Student: The target is a tautomerase cis-CaaD-like domain-containing protein. How does a helical minibinder meet a site where charged groups lie among nonpolar side chains and exposed backbone?

Target: MPTYVCSVRPGLLDERQKAEIAEAITRRHHEVTGAPTYFVQIVIDEKATADRYLGGQLANDQIWIRADIRAGRTVEQRSGLMLAIMRDVSRIAGVDETTIWVYLCNLEATDMVEYGHVLPAPGQEQTWFDALPVKLQDHLVSLGVKKGEFHL

Starting binder: SMTREEKERKLKELYALLEIVKKEQKEVVEEMERQGEGGSPELEQLYWKLMEKHPYIRFMIRKIEREL

Modelled complex:
Amino acid sequence: MPTYVCSVRPGLLDERQKAEIAEAITRRHHEVTGAPTYFVQIVIDEKATADRYLGGQLANDQIWIRADIRAGRTVEQRSGLMLAIMRDVSRIAGVDETTIWVYLCNLEATDMVEYGHVLPAPGQEQTWFDALPVKLQDHLVSLGVKKGEFHL
Amino acid sequence: SMTREEKERKLKELYALLEIVKKEQKEVVEEMERQGEGGSPELEQLYWKLMEKHPYIRFMIRKIEREL
Repeated sequence: MPTYVCSVRPGLLDERQKAEIAEAITRRHHEVTGAPTYFVQIVIDEKATADRYLGGQLANDQIWIRADIRAGRTVEQRSGLMLAIMRDVSRIAGVDETTIWVYLCNLEATDMVEYGHVLPAPGQEQTWFDALPVKLQDHLVSLGVKKGEFHL
Repeated sequence: SMTREEKERKLKELYALLEIVKKEQKEVVEEMERQGEGGSPELEQLYWKLMEKHPYIRFMIRKIEREL
């Protein structure tokens, strides 16, 4: 349901920091929304030679995180999510919070295609999931379930 | 690895659990409808937990059935 794009200059983050940022954003989105983590996609975008300007001046250490998320979250949910992401990224990357901009854009679920299917309206996710090919269902279960979280 | 008898016993338990989860899912959806506007944040969290639990049980069933 969400895709987060983290725009960052090459060399600011090592591979460990990228993985930690992706995990942290995924966890924060799940904590706020309850949505299974297999809906969360993270893109680390390191476009070489892209210059960043702020107030008309070079600012190449800026980090910009833009997400398209499912509509229907409250203002408080969105504010809390953005601030938590900013704080986590600041800690992981070792950069000042003021250099991290986080934007959320709301999309209707039916304006998204994920896993080869148009996403359902809110509340219809079980019907949507059951209609997926069985091999895909098994794959999503393996992505979204933390080991030990479901003791059956 | 489990014996055939152990697998069959576990399948019976999983199918029984699946029916319990299906009943809980129906109850949650009905309560969300009664409350309107998708219910409460707590009810929504329960909705998602059950929506994850149902396919996990079916996955476990399929895994065991492939081994019989």

Tutor: The structures and effects on binding here are all computed, not measured. Mutations are in the binder, and each variant is compared with the parent sequence, the best so far.

Student: Binder Arg62, on the second helix, touches target Val134 and salt-bridges Asp138. If I introduce R62N, does binding go down?

Tutor: Yes, predicted binding drops. Asparagine only grazes target Asp138, probably being too short and lacking charge, though binder Met60 gains contact with target Leu152.

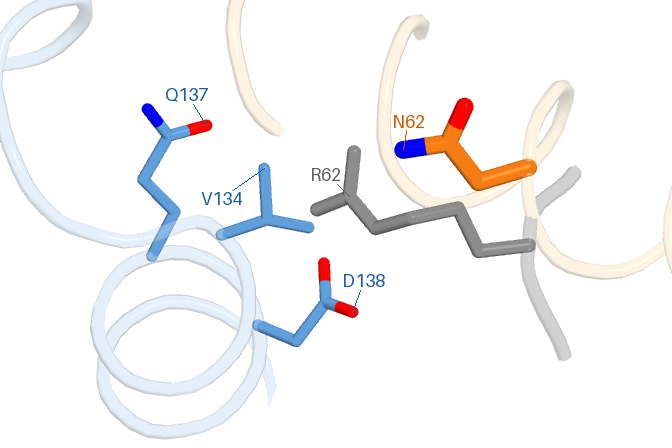
R62N near target Val134 and Asp138, with the old side chain gray, the new orange and the target blue. The close-ups each come from a single predicted structure, whose polar contacts are dashed; some don't hold up in repeat predictions, and the text doesn't count them.

Student: Binder Glu52 rests against target Pro36 and Phe150, while Arg66, like Arg62, pairs with target Asp138. Is binding diminished in E52Y+R62E+R66I?

Tutor: Yes, greatly, in the prediction. No reliable pose emerges; losing both salt bridges may contribute.

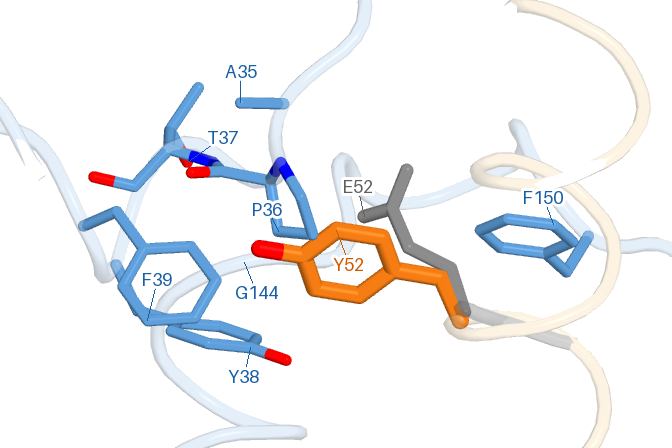
E52Y overlaid on the parent pose, near target Pro36 and Phe150.

Student: Binder Leu17 grazes target Leu152, Tyr47 hydrogen-bonds to target Gly123 and Glu125, and Pro55 meets target Phe129. Tell me plainly whether L17M+Y47N+P55N helps or harms.

Tutor: It harms predicted binding badly. The binder's placement is uncertain, and this variant cannot separate the causes.

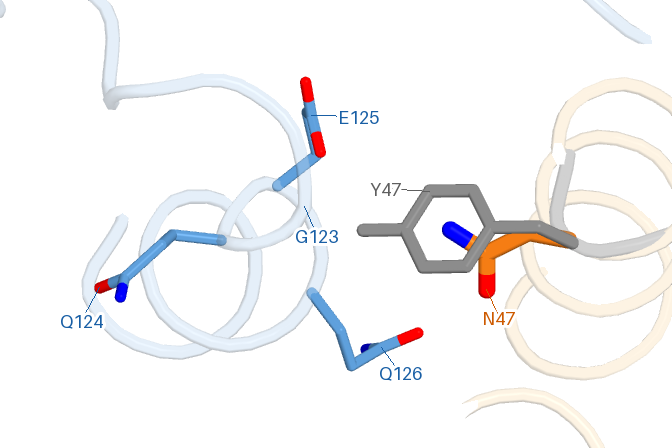
Y47N overlaid on the parent pose, near target Gly123 and Glu125.

Student: If I introduce P55N alone, opposite target Phe129, does binding go down?

Tutor: Yes, modelled binding drops sharply, with no dependable pose. Proline's compact nonpolar ring probably suits that aromatic neighbor better than an amide.

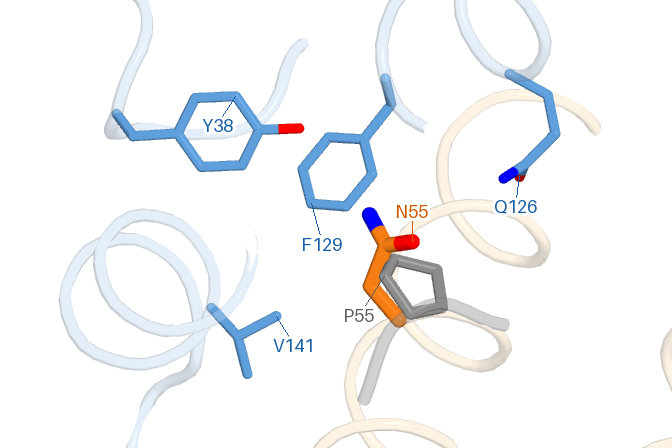
P55N overlaid on the parent pose, near target Phe129 and Val141.

Student: Binder Trp48 nestles among target Met1, Gly34, Ala35, Pro36, Phe39 and Glu125; Tyr56 meets target Val141, Val145, Phe150 and Leu152. Is binding diminished in W48L+Y56F+R62W?

Tutor: Yes, predicted binding is much diminished, and the pose is unresolved. Leucine may underfill tryptophan's space, but the other mutations confound that.

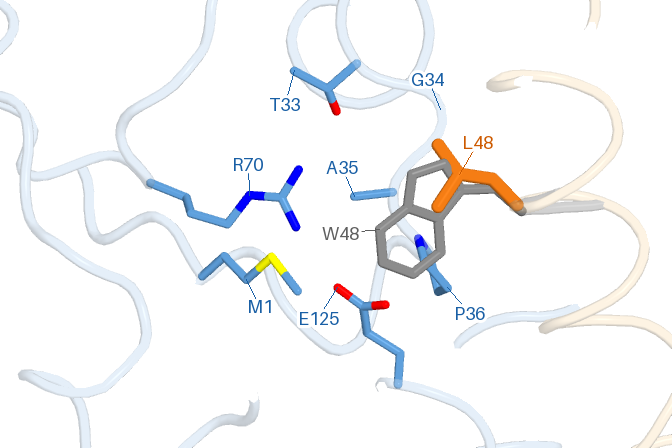
W48L overlaid on the parent pose, near target Met1 and Pro36.

Student: Does R62W alone, replacing target Asp138's partner, help or harm?

Tutor: It harms computed binding severely, leaving no trustworthy pose. Aromatic bulk apparently cannot replace the charge pair.

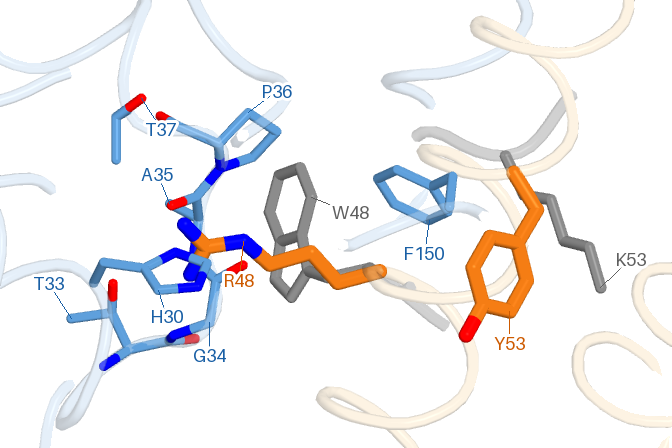
W48R+K53Y overlaid on the parent pose, near target Pro36 and Phe150.

Student: That concerns target Asp138's partner. Binder Lys53 touches target Leu152. If I introduce W48R+K53Y+P55W, also changing the residues against target Pro36 and Phe129, does binding go down?

Tutor: Yes, predicted binding falls steeply, without a credible pose. Burying arginine or crowding proline's place could be responsible.

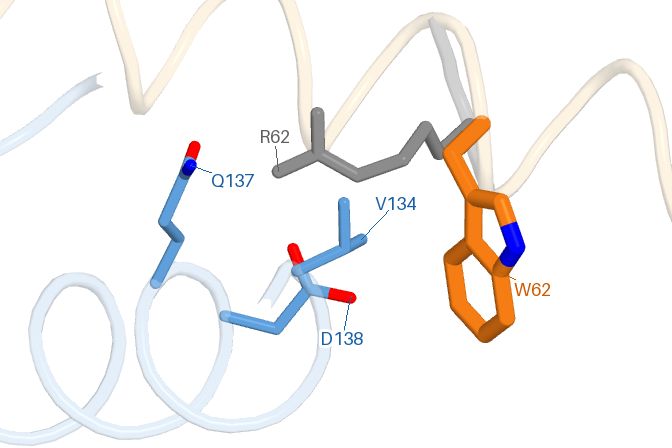
R62W overlaid on the parent pose, near target Val134 and Asp138.

Student: Binder Phe59 lies against target Asp138 and Val141. Is binding diminished in F59D?

Tutor: Yes, strongly, by prediction. The pose is uncertain, but aspartate plausibly sacrifices nonpolar contact and repels target Asp138.

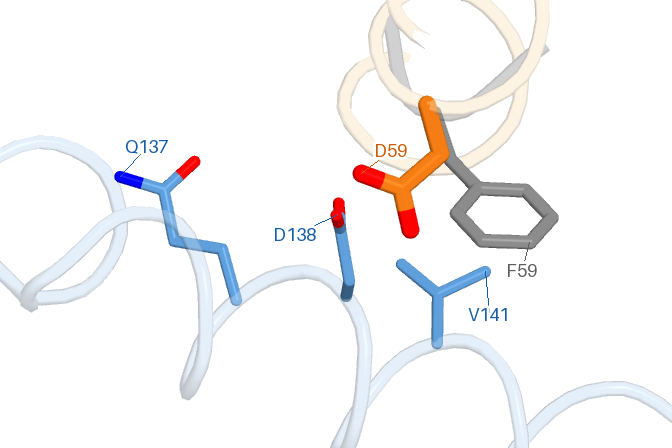
F59D overlaid on the parent pose, near target Asp138 and Val141.

Student: Tell me plainly whether K53I, beside target Leu152, helps or harms.

Tutor: Neither, really, in the prediction. Isoleucine meets target Phe150 while binder Ile57 loses target Leu152, perhaps an even trade. The parent sequence stays.

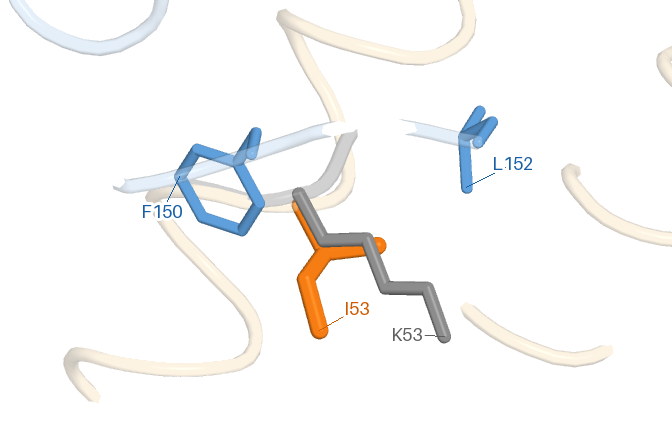
K53I near target Phe150 and Leu152.

Student: If I introduce L17K+K53E+R62V, changing neighbors of target Leu152 and Asp138, does binding go down?

Tutor: Yes, expected binding drops sharply, and no placement is convincing. Valine cannot keep the salt bridge, which may be part of the reason.

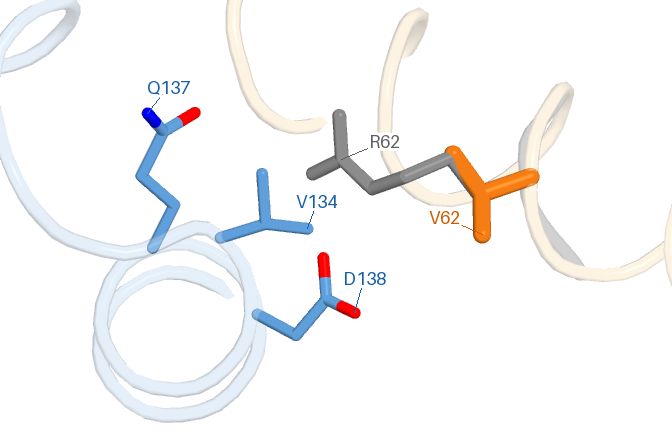
R62V overlaid on the parent pose, near target Val134 and Asp138.

Student: Is binding diminished with R62E alone, facing target Asp138?

Tutor: Yes, modelled binding is greatly diminished, with no reliable pose. Reversing the charge probably turns attraction into repulsion.

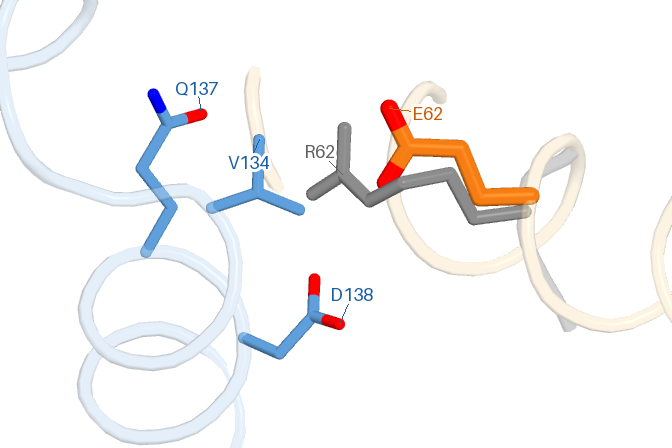
R62E overlaid on the parent pose, near target Val134 and Asp138.

Student: Binder Trp48 and Glu52 share target Pro36, and Phe59 touches target Val141. Does W48F+E52N+F59K help or harm?

Tutor: It harms predicted binding badly, leaving the pose undetermined. A smaller ring and a lost aromatic may both weaken packing.

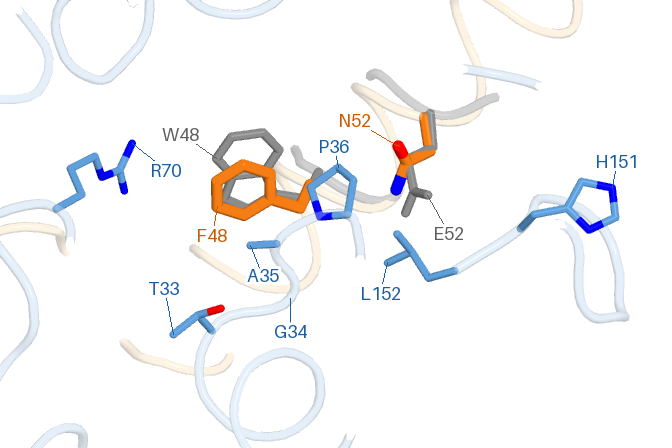
W48F+E52N near target Gly34, Pro36 and His151.

Student: Binder Gly39, in the loop, has no lasting target contact; Met51 meets target Glu125, Gln126 and Phe129; Glu52 meets target Pro36 and Phe150. If I introduce G39I+M51F+E52Q, does binding go down?

Tutor: No, predicted binding goes up greatly, and this becomes the parent sequence. Phe51 keeps methionine's partners and adds target Pro36, Gln52 keeps glutamate's, and Ile39 still makes no lasting contact. Fuller packing, charge removal or a stiffer loop could help, but none is isolated.

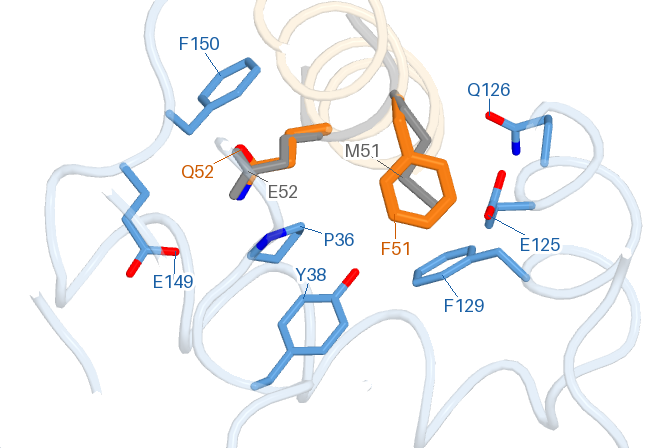
M51F+E52Q near target Pro36, Phe129 and Phe150.

Student: Binder Arg62 still meets target Val134 and Asp138. Is binding diminished in R62Q?

Tutor: Yes, computed binding is much diminished. Glutamine holds no contact, and binder Tyr47 loses its hydrogen bond to target Gly123's backbone. Polarity without positive charge seems insufficient.

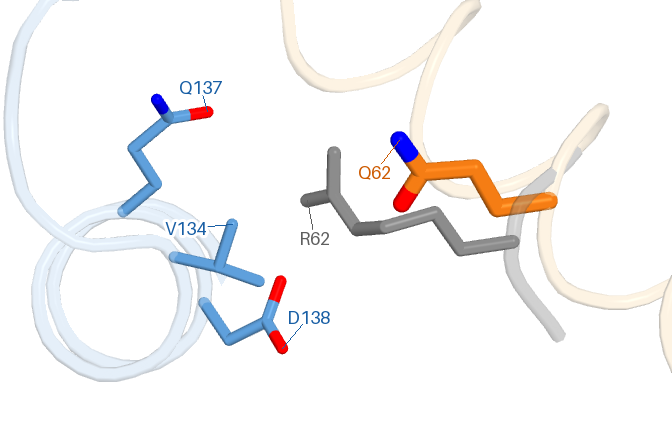
R62Q near target Val134 and Asp138.

Student: Binder Gln52 and Tyr56 share target Phe150, and Pro55 now touches target Phe129 and Val141. Tell me whether Q52R+P55Q+Y56L helps or harms.

Tutor: It harms predicted binding severely. None of the new residues holds a contact, binder Glu44 loses its salt bridge to target Arg70, and Tyr47 leaves target Gly123. That suggests the whole helix is displaced.

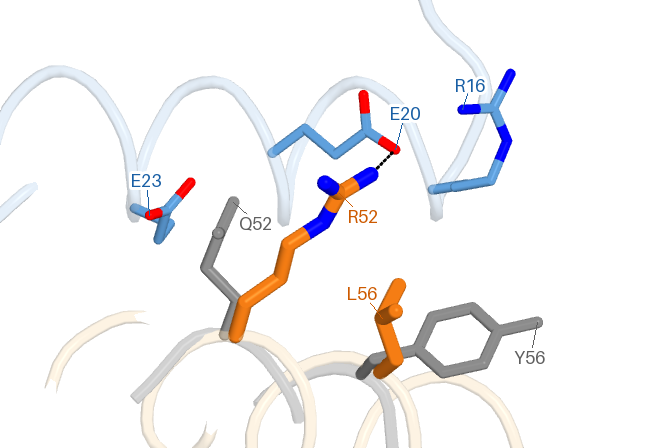
Q52R+Y56L with the old binder overlaid on the new pose, near target Arg16, Glu20 and Glu23.

Student: Binder Tyr47 lies against target Gly123 and Glu125, hydrogen-bonding to both. If I introduce Y47N alone, does binding go down?

Tutor: No, modelled binding goes up, and this becomes the parent sequence. Asn47 keeps a hydrogen bond to target Glu125. On the first helix, binder Leu17, Val29 and Met32 gain packing against target Leu152, Gly123 and Pro122, respectively. The smaller residue may let that helix settle closer, outweighing the contacts that binder Glu44, Gln52 and Pro55 lose with target Arg70, Pro36 and Val141.

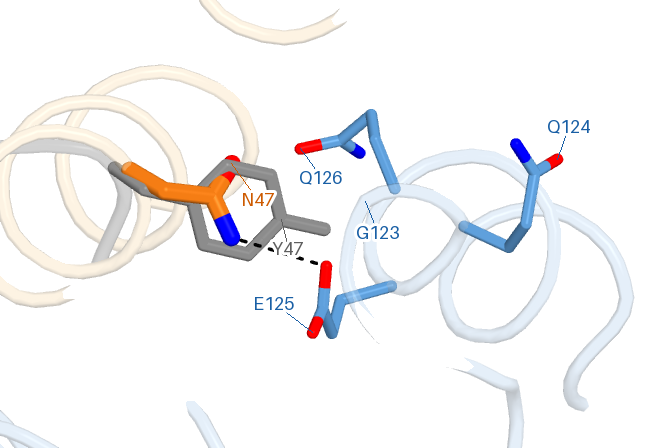
Y47N near target Gly123 and Glu125.

Student: Binder Leu17 now rests on target Leu152. Is binding diminished in L17Y?

Tutor: Yes, predicted binding is diminished. Tyrosine touches the same residue, so the contacts do not explain why.

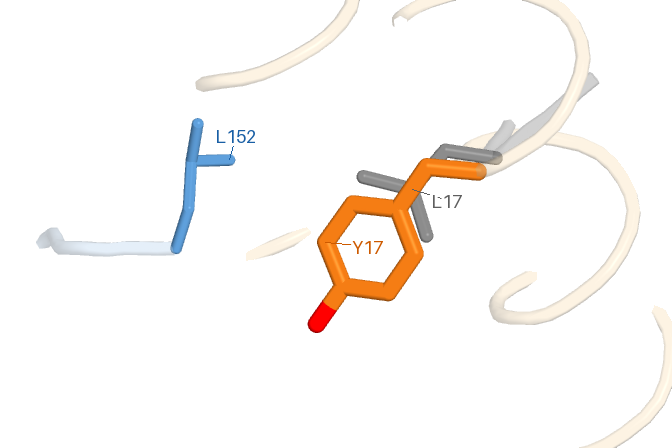
L17Y near target Leu152.

Student: Binder Trp48 still sits by target Pro36, Gln52 meets target Phe150 and His151's backbone, and Lys53 touches target Leu152. Does W48A+Q52W+K53S help or harm?

Tutor: It harms expected binding badly, and no dependable pose remains. Losing the broad ring of Trp48 is a plausible cause, though not isolated.

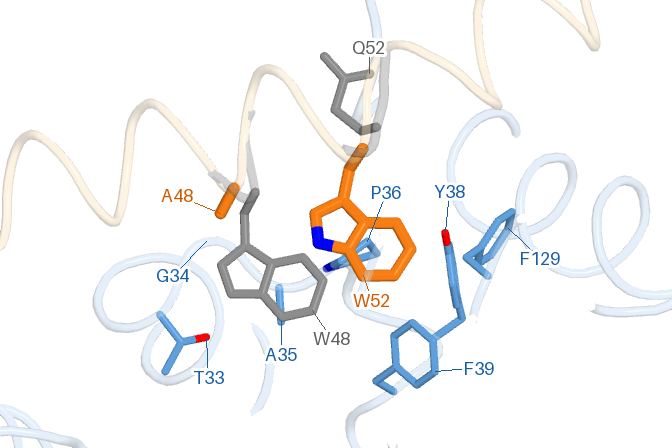
W48A+Q52W near target Ala35, Pro36 and Phe39.

Student: Which design is best overall?

Tutor: The one carrying G39I+Y47N+M51F+E52Q, predicted to bind far better than the start: SMTREEKERKLKELYALLEIVKKEQKEVVEEMERQGEGISPELEQLNWKLFQKHPYIRFMIRKIEREL

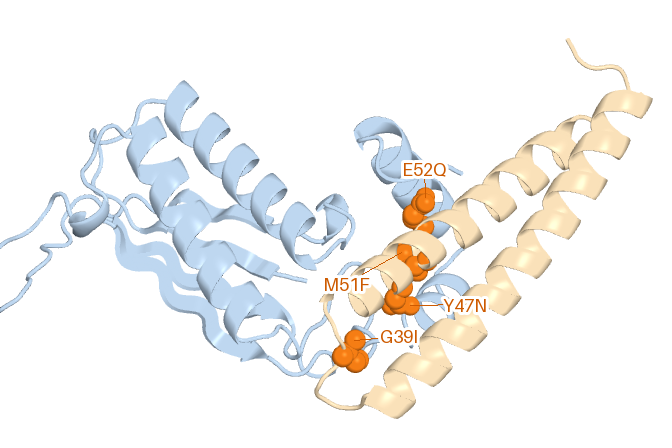
The final complex, with the target pale blue, the binder pale orange and the changed side chains as orange spheres.

Student: So what does this target want from a binder?

Tutor: The predictions favor a second helix that combines charge pairs with close packing. Single mutations support Arg62 opposite target Asp138, compact Pro55 against target Phe129, nonpolar Phe59 by target Val141, and small, polar Asn47 at target Glu125. Binder Trp48 and Tyr56 supply broad aromatic contacts, though their evidence, like that for Ile39, Phe51 and Gln52, comes from combined mutations. Position 53 tolerates isoleucine, while position 17 prefers leucine to tyrosine. The predictions disfavor acids facing target Asp138, neutral replacements for Arg62, and an amide in place of Pro55.